Sequence changes in a minibinder designed against flagellar protein FliT

The target is flagellar protein FliT from Paenibacillus.

Target sequence: MDNLLQELEQLTQVMNQQLEDATYEELEAFVEQRQKLVEAIGKEVEICQMTSAQKDVLRRIMEHDPAIMARMNAHRLEAKDWLQKRNQAKAQRNAYEVGYTPDSILMDRKK

Starting binder sequence: SLSVEEMVEEFLRRNPNAKEEDLELVELIKKELDSDDPEVKRIIRKGIKILMMQYLPQGGGSLAYLLEKDEYLEKKRRRKENGEEEEEQ

Predicted structure:
Amino acid sequence: MDNLLQELEQLTQVMNQQLEDATYEELEAFVEQRQKLVEAIGKEVEICQMTSAQKDVLRRIMEHDPAIMARMNAHRLEAKDWLQKRNQAKAQRNAYEVGYTPDSILMDRKK
Amino acid sequence: SLSVEEMVEEFLRRNPNAKEEDLELVELIKKELDSDDPEVKRIIRKGIKILMMQYLPQGGGSLAYLLEKDEYLEKKRRRKENGEEEEEQ
């Protein structure tokens, strides 16, 4: 139990140190490693009750969840925004091909 | 490993109460499932993987599940010990 909680805390501290600059790939790797530890801790709980000290370690680790979720939300919104702009650009390109070109497109789309 | 289409189906099956804003992203991803553009393929895969990570029931979203499981099993063990003592009477 204590070794698993220590690994989970170390994993979380490393992510927190880089959280503002964490890429999607770094977050994916973190979640994959965290899932393995959570599954292992969950099995240990079936065998042996957690001590008060062990619960306190877990609660301390949990305090970082909102910030990690917020960083994941930022990546989700970036992906959503990218796809929305692509969908709008496709609609504008289709309108152009049928003889319609929005004035605002003078832009658009170099990207 | 799962395709983006398979991940979308799994996400919707597991999360019937997903937020409307997240379902909007799912619809945008669906519109691009047939794209041959490598950048589009990467973005839609990224999008559905983020959604799946955020909706994970075990640890990806909240570690509170572990505390709740420990408390439930502790209470179950206590009732079993008390039941054994009462049966001796």
């Amino acid at each position: 139990m204590d070794n698993l909680l220590q690994e989970l805390e170390q994993l979380t501290q490393v992510m927190n140190q880089q959280l503002e600059d964490a890429t999607y790939e770094e977050l994916e790797a973190f979640v994959e490693q965290r899932q393995k530890l959570v599954e292992a801790i969950g099995k240990e709980v079936e065998i042996c009750q957690m001590t008060s000290a062990q619960k306190d370690v877990l609660r301390r680790i949990m305090e970082h969840d909102p910030a990690i979720m917020a960083r994941m939300n930022a990546h989700r919104l970036e992906a959503k925004d990218w796809l929305q702009k692509r969908n709008q650009a496709k609609a504008q390109r289709n309108a152009y091909e049928v003889g319609y070109t929005p004035d605002s497109i003078l832009m658009d789309r170099k990207k | 490993s799962l395709s983006v289409e398979e991940m979308v189906e799994e996400f919707l099956r597991r999360n019937p109460n997903a937020k409307e804003e997240d379902l909007e992203l799912v619809e945008l991803i669906k519109k691009e499932l047939d794209s041959d553009d490598p950048e589009v393929k990467r973005i839609i895969r990224k999008g559905i993987k983020i959604l799946m990570m955020q909706y994970l029931p075990q640890g990806g979203g909240s570690l509170a599940y572990l505390l709740e499981k420990d408390e439930y099993l502790e209470k179950k063990r206590r009732r079993k010990e008390n039941g054994e003592e009462e049966e001796e009477q």

All structures and effects described here come from computational prediction, and none has been measured.

1. E21M/D22E is predicted to be tolerated, and the starting design remains the incumbent. In binder helix 2, Glu21 makes a backbone hydrogen bond to target Lys80, whereas Met21 has no lasting contact. Glu22 is longer than the aspartate it replaces but keeps the negative charge and the salt bridge to target Arg76.

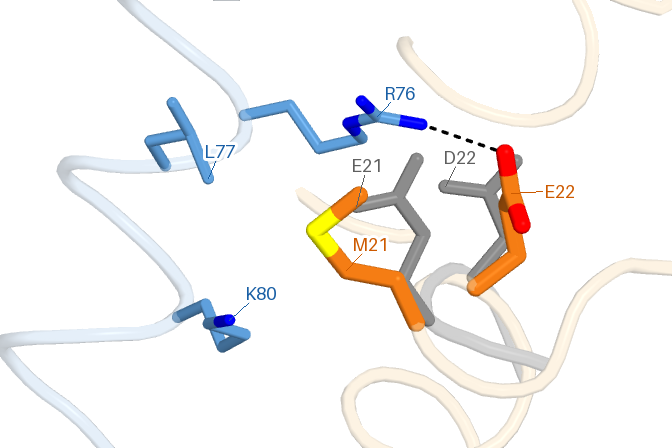
E21M/D22E near target Arg76, Leu77 and Lys80, with old side chains in gray, new ones in orange and target residues in blue. The close-ups each come from a single predicted structure, whose polar contacts are dashed; the description keeps to bonds found in a majority of the models.

2. D70F/L73F ranks level with the incumbent and is not kept. In binder helix 4, Phe70 gives up the aspartate's salt bridge to target Lys55 and its hydrogen bond to the target Met50 backbone, and instead lies against target Val45, Gln49, Met50 and Lys55. Phe73 retains the leucine's contact with target Glu46 but not Val45. The aromatic surface may offset the lost polar bonds.

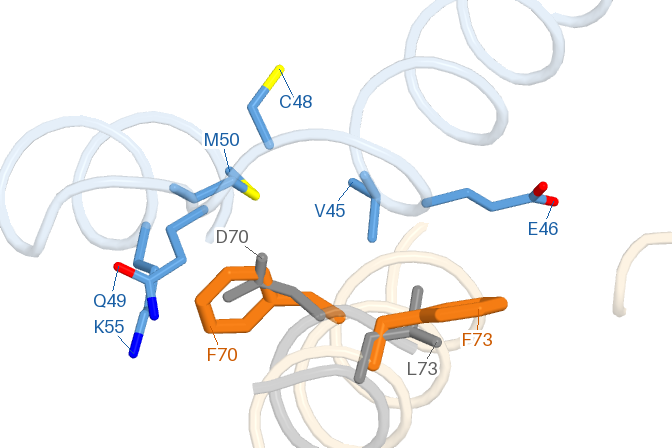
D70F/L73F with target Val45, Glu46, Gln49, Met50 and Lys55.

3. I44A/L56G leaves predicted affinity essentially unchanged, so the incumbent stands. Both changes trim binder helix 3, removing the contact of Ile44 with target Leu83 and that of Leu56 with target Gln35. Neither seems essential, perhaps because binder Leu28 and Ile43 also cover target Leu83, and a polar glutamine offers leucine little hydrophobic surface.

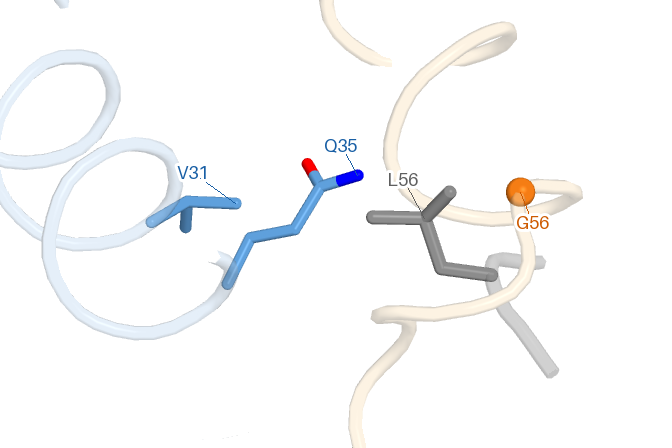
L56G with target Val31 and Gln35.

4. S62N is neutral in the prediction and is set aside. Ser62, in the loop before binder helix 4, only grazes target Arg34, Asp65 and Met69, and Asn62 grazes just Arg34. Neither small polar side chain engages the target firmly.

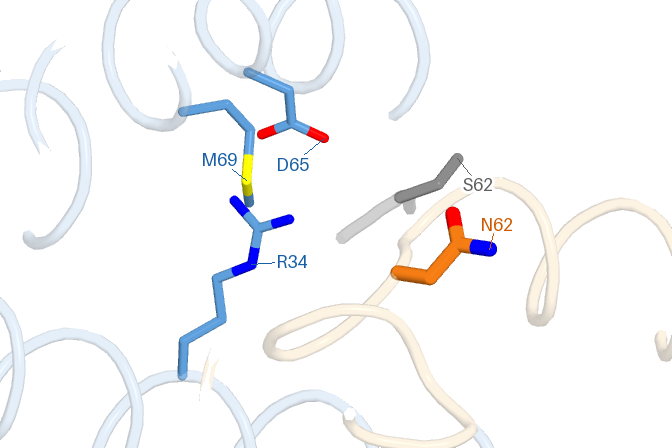
S62N with target Arg34, Asp65 and Met69.

5. E24D/L66S comes out even with the incumbent, which is retained. The shorter Asp24 loses the salt bridge from binder helix 2 to target Lys80. In helix 4, Leu66 rests against target Val38, Ile41 and Leu58, a hydrophobic patch that Ser66 only skims. Binder Leu63 picks up target Val38 while releasing Ile61, which may partly compensate, but the contacts do not fully explain why the losses cost so little.

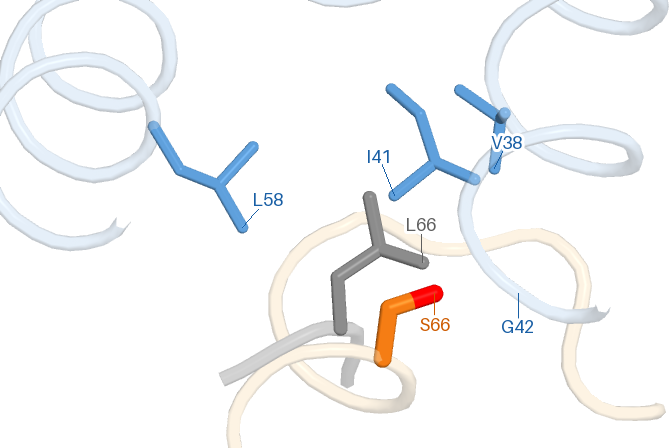
L66S with target Val38, Ile41, Gly42 and Leu58.

6. I50L is predicted to be advantageous and becomes the incumbent. In binder helix 3, both isoleucine and leucine sit against target Tyr24, His75 and Arg76, so no new partner accounts for the gain. Leucine branches farther from the backbone and generally suits a helix better, and it may fit more comfortably among these rings and the aliphatic stem of the arginine.

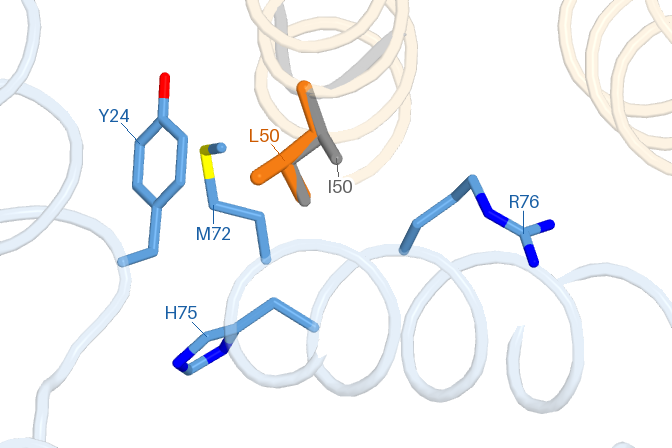
I50L with target Tyr24, Met72, His75 and Arg76.

7. L51Y/Q58T ranks far lower than the incumbent and is discarded. Both positions lie in binder helix 3. Tyr51 contacts target Arg76 as Leu51 does, while Thr58 loses the glutamine's glancing contact with target Gln35 and Val38. Elsewhere, binder Glu21 loses its hydrogen bond to target Lys80, and binder Tyr65 leaves target Val38. These modest differences do not explain so large a drop, and neither change can be singled out.

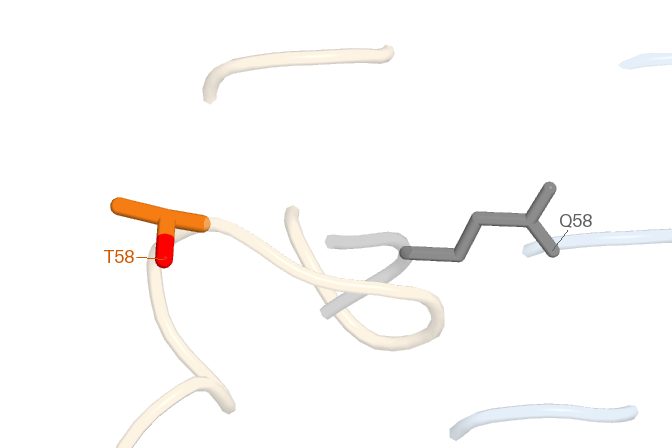
Q58T, with the old binder laid onto the new pose and no target residue near enough to be drawn.

8. K49V/Q54V is tolerated in the prediction but not adopted. In binder helix 3, Val49 trades the lysine's salt bridge to target Glu28 for nonpolar contact with target Tyr24 and Glu28. Binder Arg45 now pairs with that glutamate and hydrogen-bonds to the tyrosine, plausibly covering the loss. Val54 stays against target Met69 but cannot make the glutamine's hydrogen bond to target Asn73.

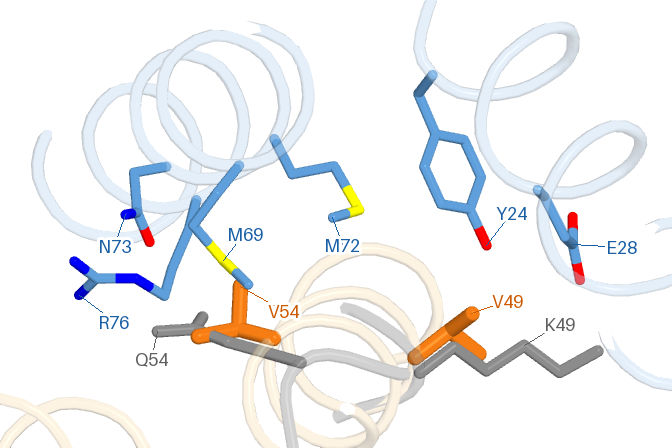
K49V/Q54V with target Tyr24, Glu28, Met69 and Asn73.

9. G47F lowers predicted affinity, and the incumbent stays. Gly47 in binder helix 3 just reaches target Ala79, whereas Phe47 presses against target Arg76, Ala79, Lys80 and Leu83. Meanwhile, binder Glu21 and Glu24 lose their bonds to target Lys80, and binder Leu28 leaves target Asn87. The ring probably crowds a tight space and disturbs neighboring helix 2, outweighing the contact it adds.

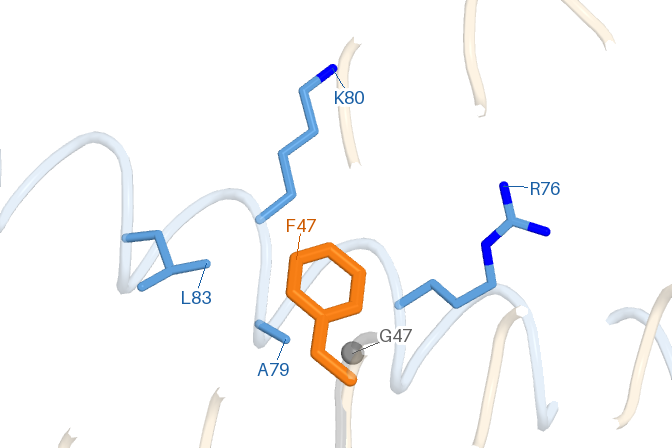
G47F with target Arg76, Ala79, Lys80 and Leu83.

10. L28T/L50W is predicted to be severely damaging and is dropped. In binder helix 2, Leu28 spans target Leu83, Gln84 and Asn87, but Thr28 reaches only Leu83. Trp50 gains contact and a hydrogen bond with target Met72 and a hydrogen bond with target Tyr24, yet leaves target His75. Helix 2 also loses its bonds to target Lys80, and binder Leu25 parts from target Arg76. An oversized indole, an undersized threonine or both could be responsible.

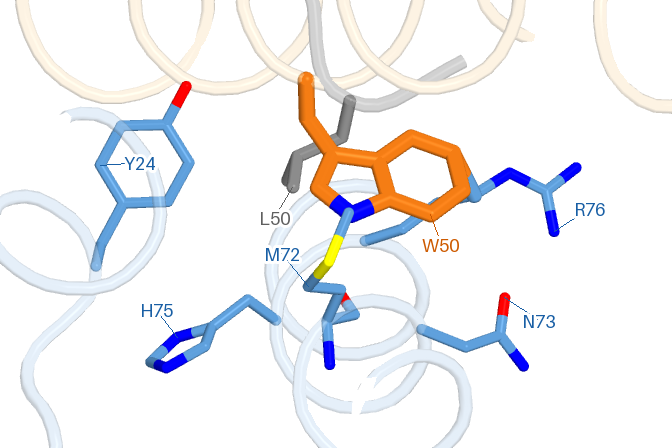
L50W with target Tyr24, Met72, His75 and Arg76.

11. A64Q/L73D ranks about the same as the incumbent and is not carried forward. In binder helix 4, Gln64 settles against target Met62, which alanine hardly reaches. Asp73 remains beside target Glu46, despite their like charges, and loses the leucine's contact with target Val45. Binder Arg77 gains a hydrogen bond to the target Glu46 backbone and contact with target Cys48, which may help balance the exchange.

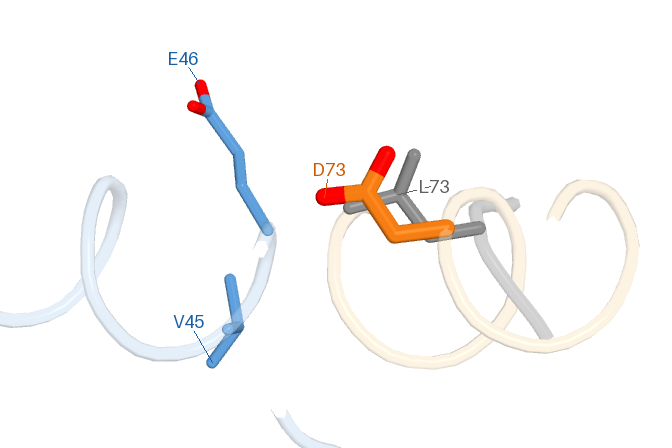
L73D with target Val45 and Glu46.

12. L73V/R77D comes out behind in the prediction and is rejected. In binder helix 4, Val73 only brushes target Val45 and Gln49, where leucine lies firmly against Val45 and Glu46. Asp77 replaces the arginine's hydrogen bond to the target Val45 backbone with one to target Gln49. Farther away, binder Gly59 and Leu63 lose backbone hydrogen bonds to target Arg34 and Asp65, respectively. Other mutants tolerate phenylalanine or aspartate at binder position 73, so suspicion falls on the charge reversal near target Glu46, although it is not tested alone.

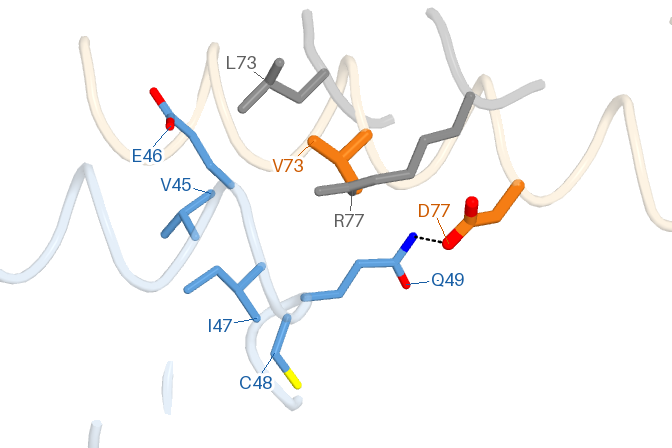
L73V/R77D with target Val45, Glu46 and Gln49.

13. Q54M makes no appreciable difference to predicted affinity, and the incumbent is unchanged. Gln54 in binder helix 3 touches target Met69 and hydrogen-bonds to target Asn73. Methionine forfeits that bond but extends along target Met69, Met72, Asn73 and Arg76. Broader nonpolar contact appears to be an even exchange for the polar interaction.

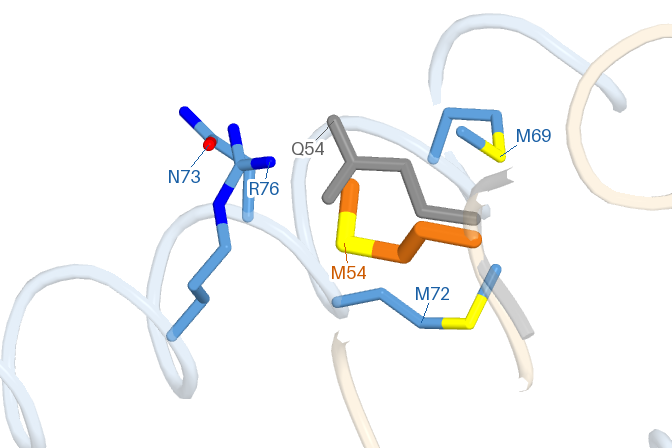
Q54M with target Met69, Met72, Asn73 and Arg76.

14. G59L is neither more nor less likely to bind, by the model, and is not retained. In the binder loop, Gly59 makes a backbone hydrogen bond to target Arg34, while Leu59 instead nestles among target Val31, Arg34, Met69 and Met72. However, binder Leu63 loses contact with target Leu8 and Ile61 and its backbone bond to target Asp65. The gain at one site may be paid for at the next.

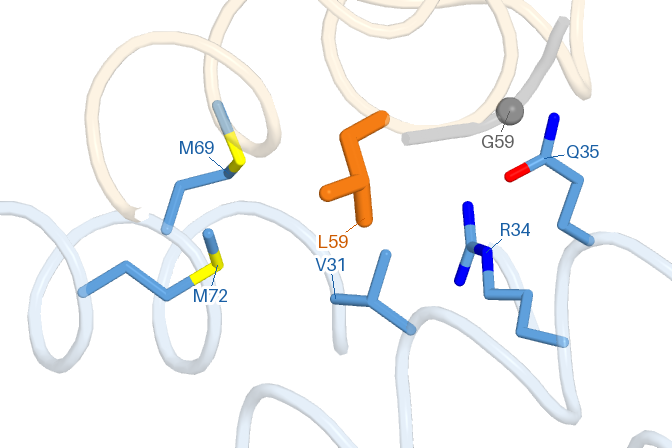
G59L with target Val31, Arg34, Met69 and Met72.

15. K41Q/P57M increases predicted affinity and becomes the incumbent, with Leu50 carried along. Binder position 41 makes no lasting target contact as lysine or glutamine, and neither does Pro57. Met57, late in binder helix 3, reaches target Arg34, Met69 and Met72. Binder Met53 gains target Leu27, and the backbone bond to target Arg34 passes from binder Gly59 to Gly61, while binder Leu63 loses its bond to target Asp65. Filling a methionine-rich patch and removing a proline from a helix are plausible explanations, although the contribution of K41Q cannot be separated.

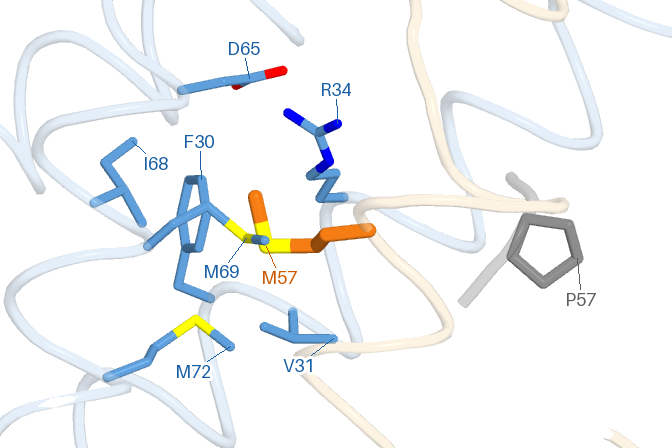
P57M with target Arg34, Met69, Met72 and nearby residues, the old binder laid onto the new pose.

16. Q54M/G60L ranks alongside the new incumbent and does not replace it. Met54 again extends the binder's contact from target Met69 to Met72, Asn73 and Arg76, without a predicted benefit. In the loop, Gly60 lightly touches target Val38, but Leu60 finds no lasting partner. Binder Gly61 and Glu21 lose their backbone bonds to target Arg34 and Lys80, respectively, at no evident net cost.

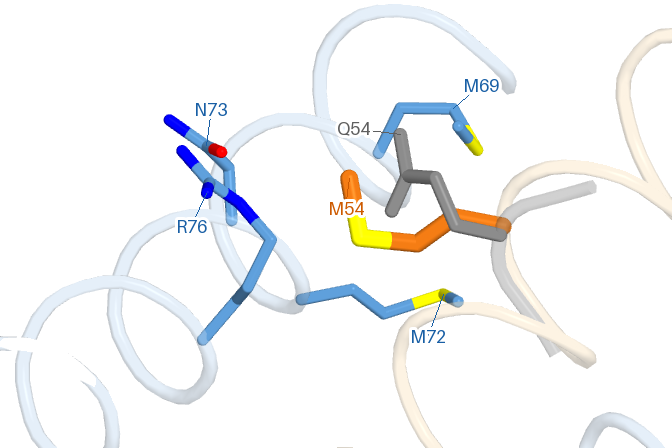
Q54M with target Met69, Met72, Asn73 and Arg76.

17. V40T/G60L is predicted to be tolerated, leaving the incumbent in place. Threonine resembles valine in shape, so position 40 in binder helix 3 keeps its contact with target Trp82 and Arg86. Its hydroxyl can account for a new hydrogen bond to the arginine, which may merely repay the cost of shedding water. Leu60 again makes no sustained contact.

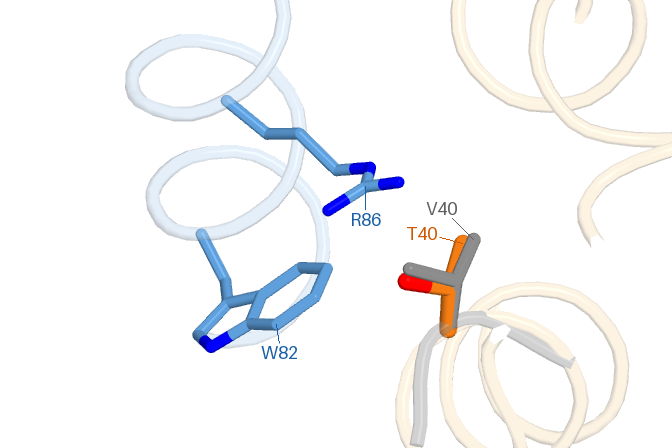
V40T with target Trp82 and Arg86.

18. E21D/G60L shows no clear shift in predicted affinity and is not kept. Binder Asp21 preserves the hydrogen bond to target Lys80, as expected for a backbone interaction that depends little on side-chain length. Binder Leu60, like the glycine, only skims target Val38.

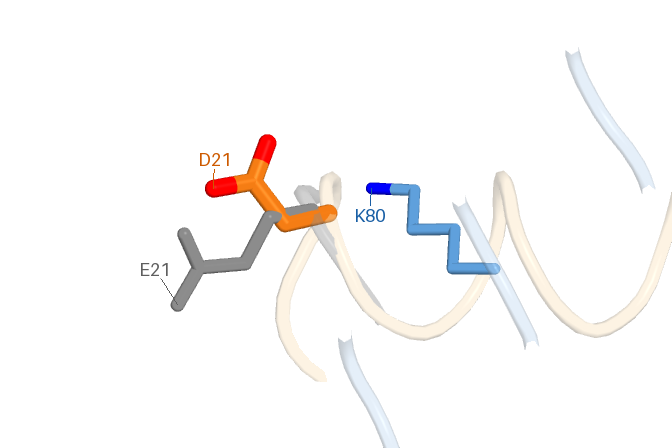
E21D with target Lys80.

The best design overall is mutant 15, which carries K41Q/I50L/P57M. It ranks higher than the starting design, and its interface is predicted with confidence.

Final binder sequence: SLSVEEMVEEFLRRNPNAKEEDLELVELIKKELDSDDPEVQRIIRKGIKLLMMQYLMQGGGSLAYLLEKDEYLEKKRRRKENGEEEEEQ

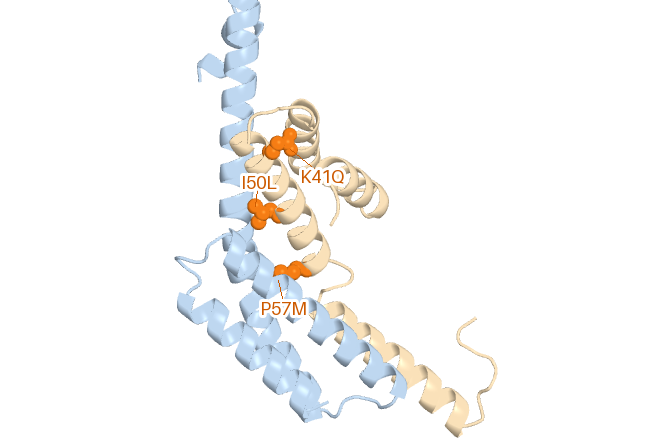
The final complex, with the target in pale blue, the binder in pale orange and side chains that differ from the start as orange spheres.

The predictions favor medium-sized hydrophobic side chains along binder helix 3. Leucine is preferred to isoleucine at position 50, against target Tyr24, Met72, His75 and Arg76. Flexible methionines at 53 and 57 cover the adjoining target surface around Leu27, Val31, Met69 and Met72, although Met57 is assessed only together with Gln41. Binder Leu28 and Ile43 meet target Leu83, while binder Leu63 and Leu67 meet target Leu58 and Met62. Of these four, only Leu28 is varied, so their roles are inferred mainly from the structure.

Around this core, the favored design sets acidic binder residues at 22, 24, 32 and 70 against target Arg76, Lys80, Arg86, Lys90 and Lys55, and basic ones at 49, 69 and 77 near target Glu28 and Glu46. Several of these pairings can be lost without a predicted penalty, and binder positions 21, 44, 54, 56, 60, 62 and 66 also accept substitution.

The predictions argue against bulk at binder position 47, where glycine fares better than phenylalanine, and against the combinations L28T/L50W, L51Y/Q58T and L73V/R77D. Added contact is not enough in itself, and the model appears to favor side chains that fill available space while leaving their neighbors seated on the target.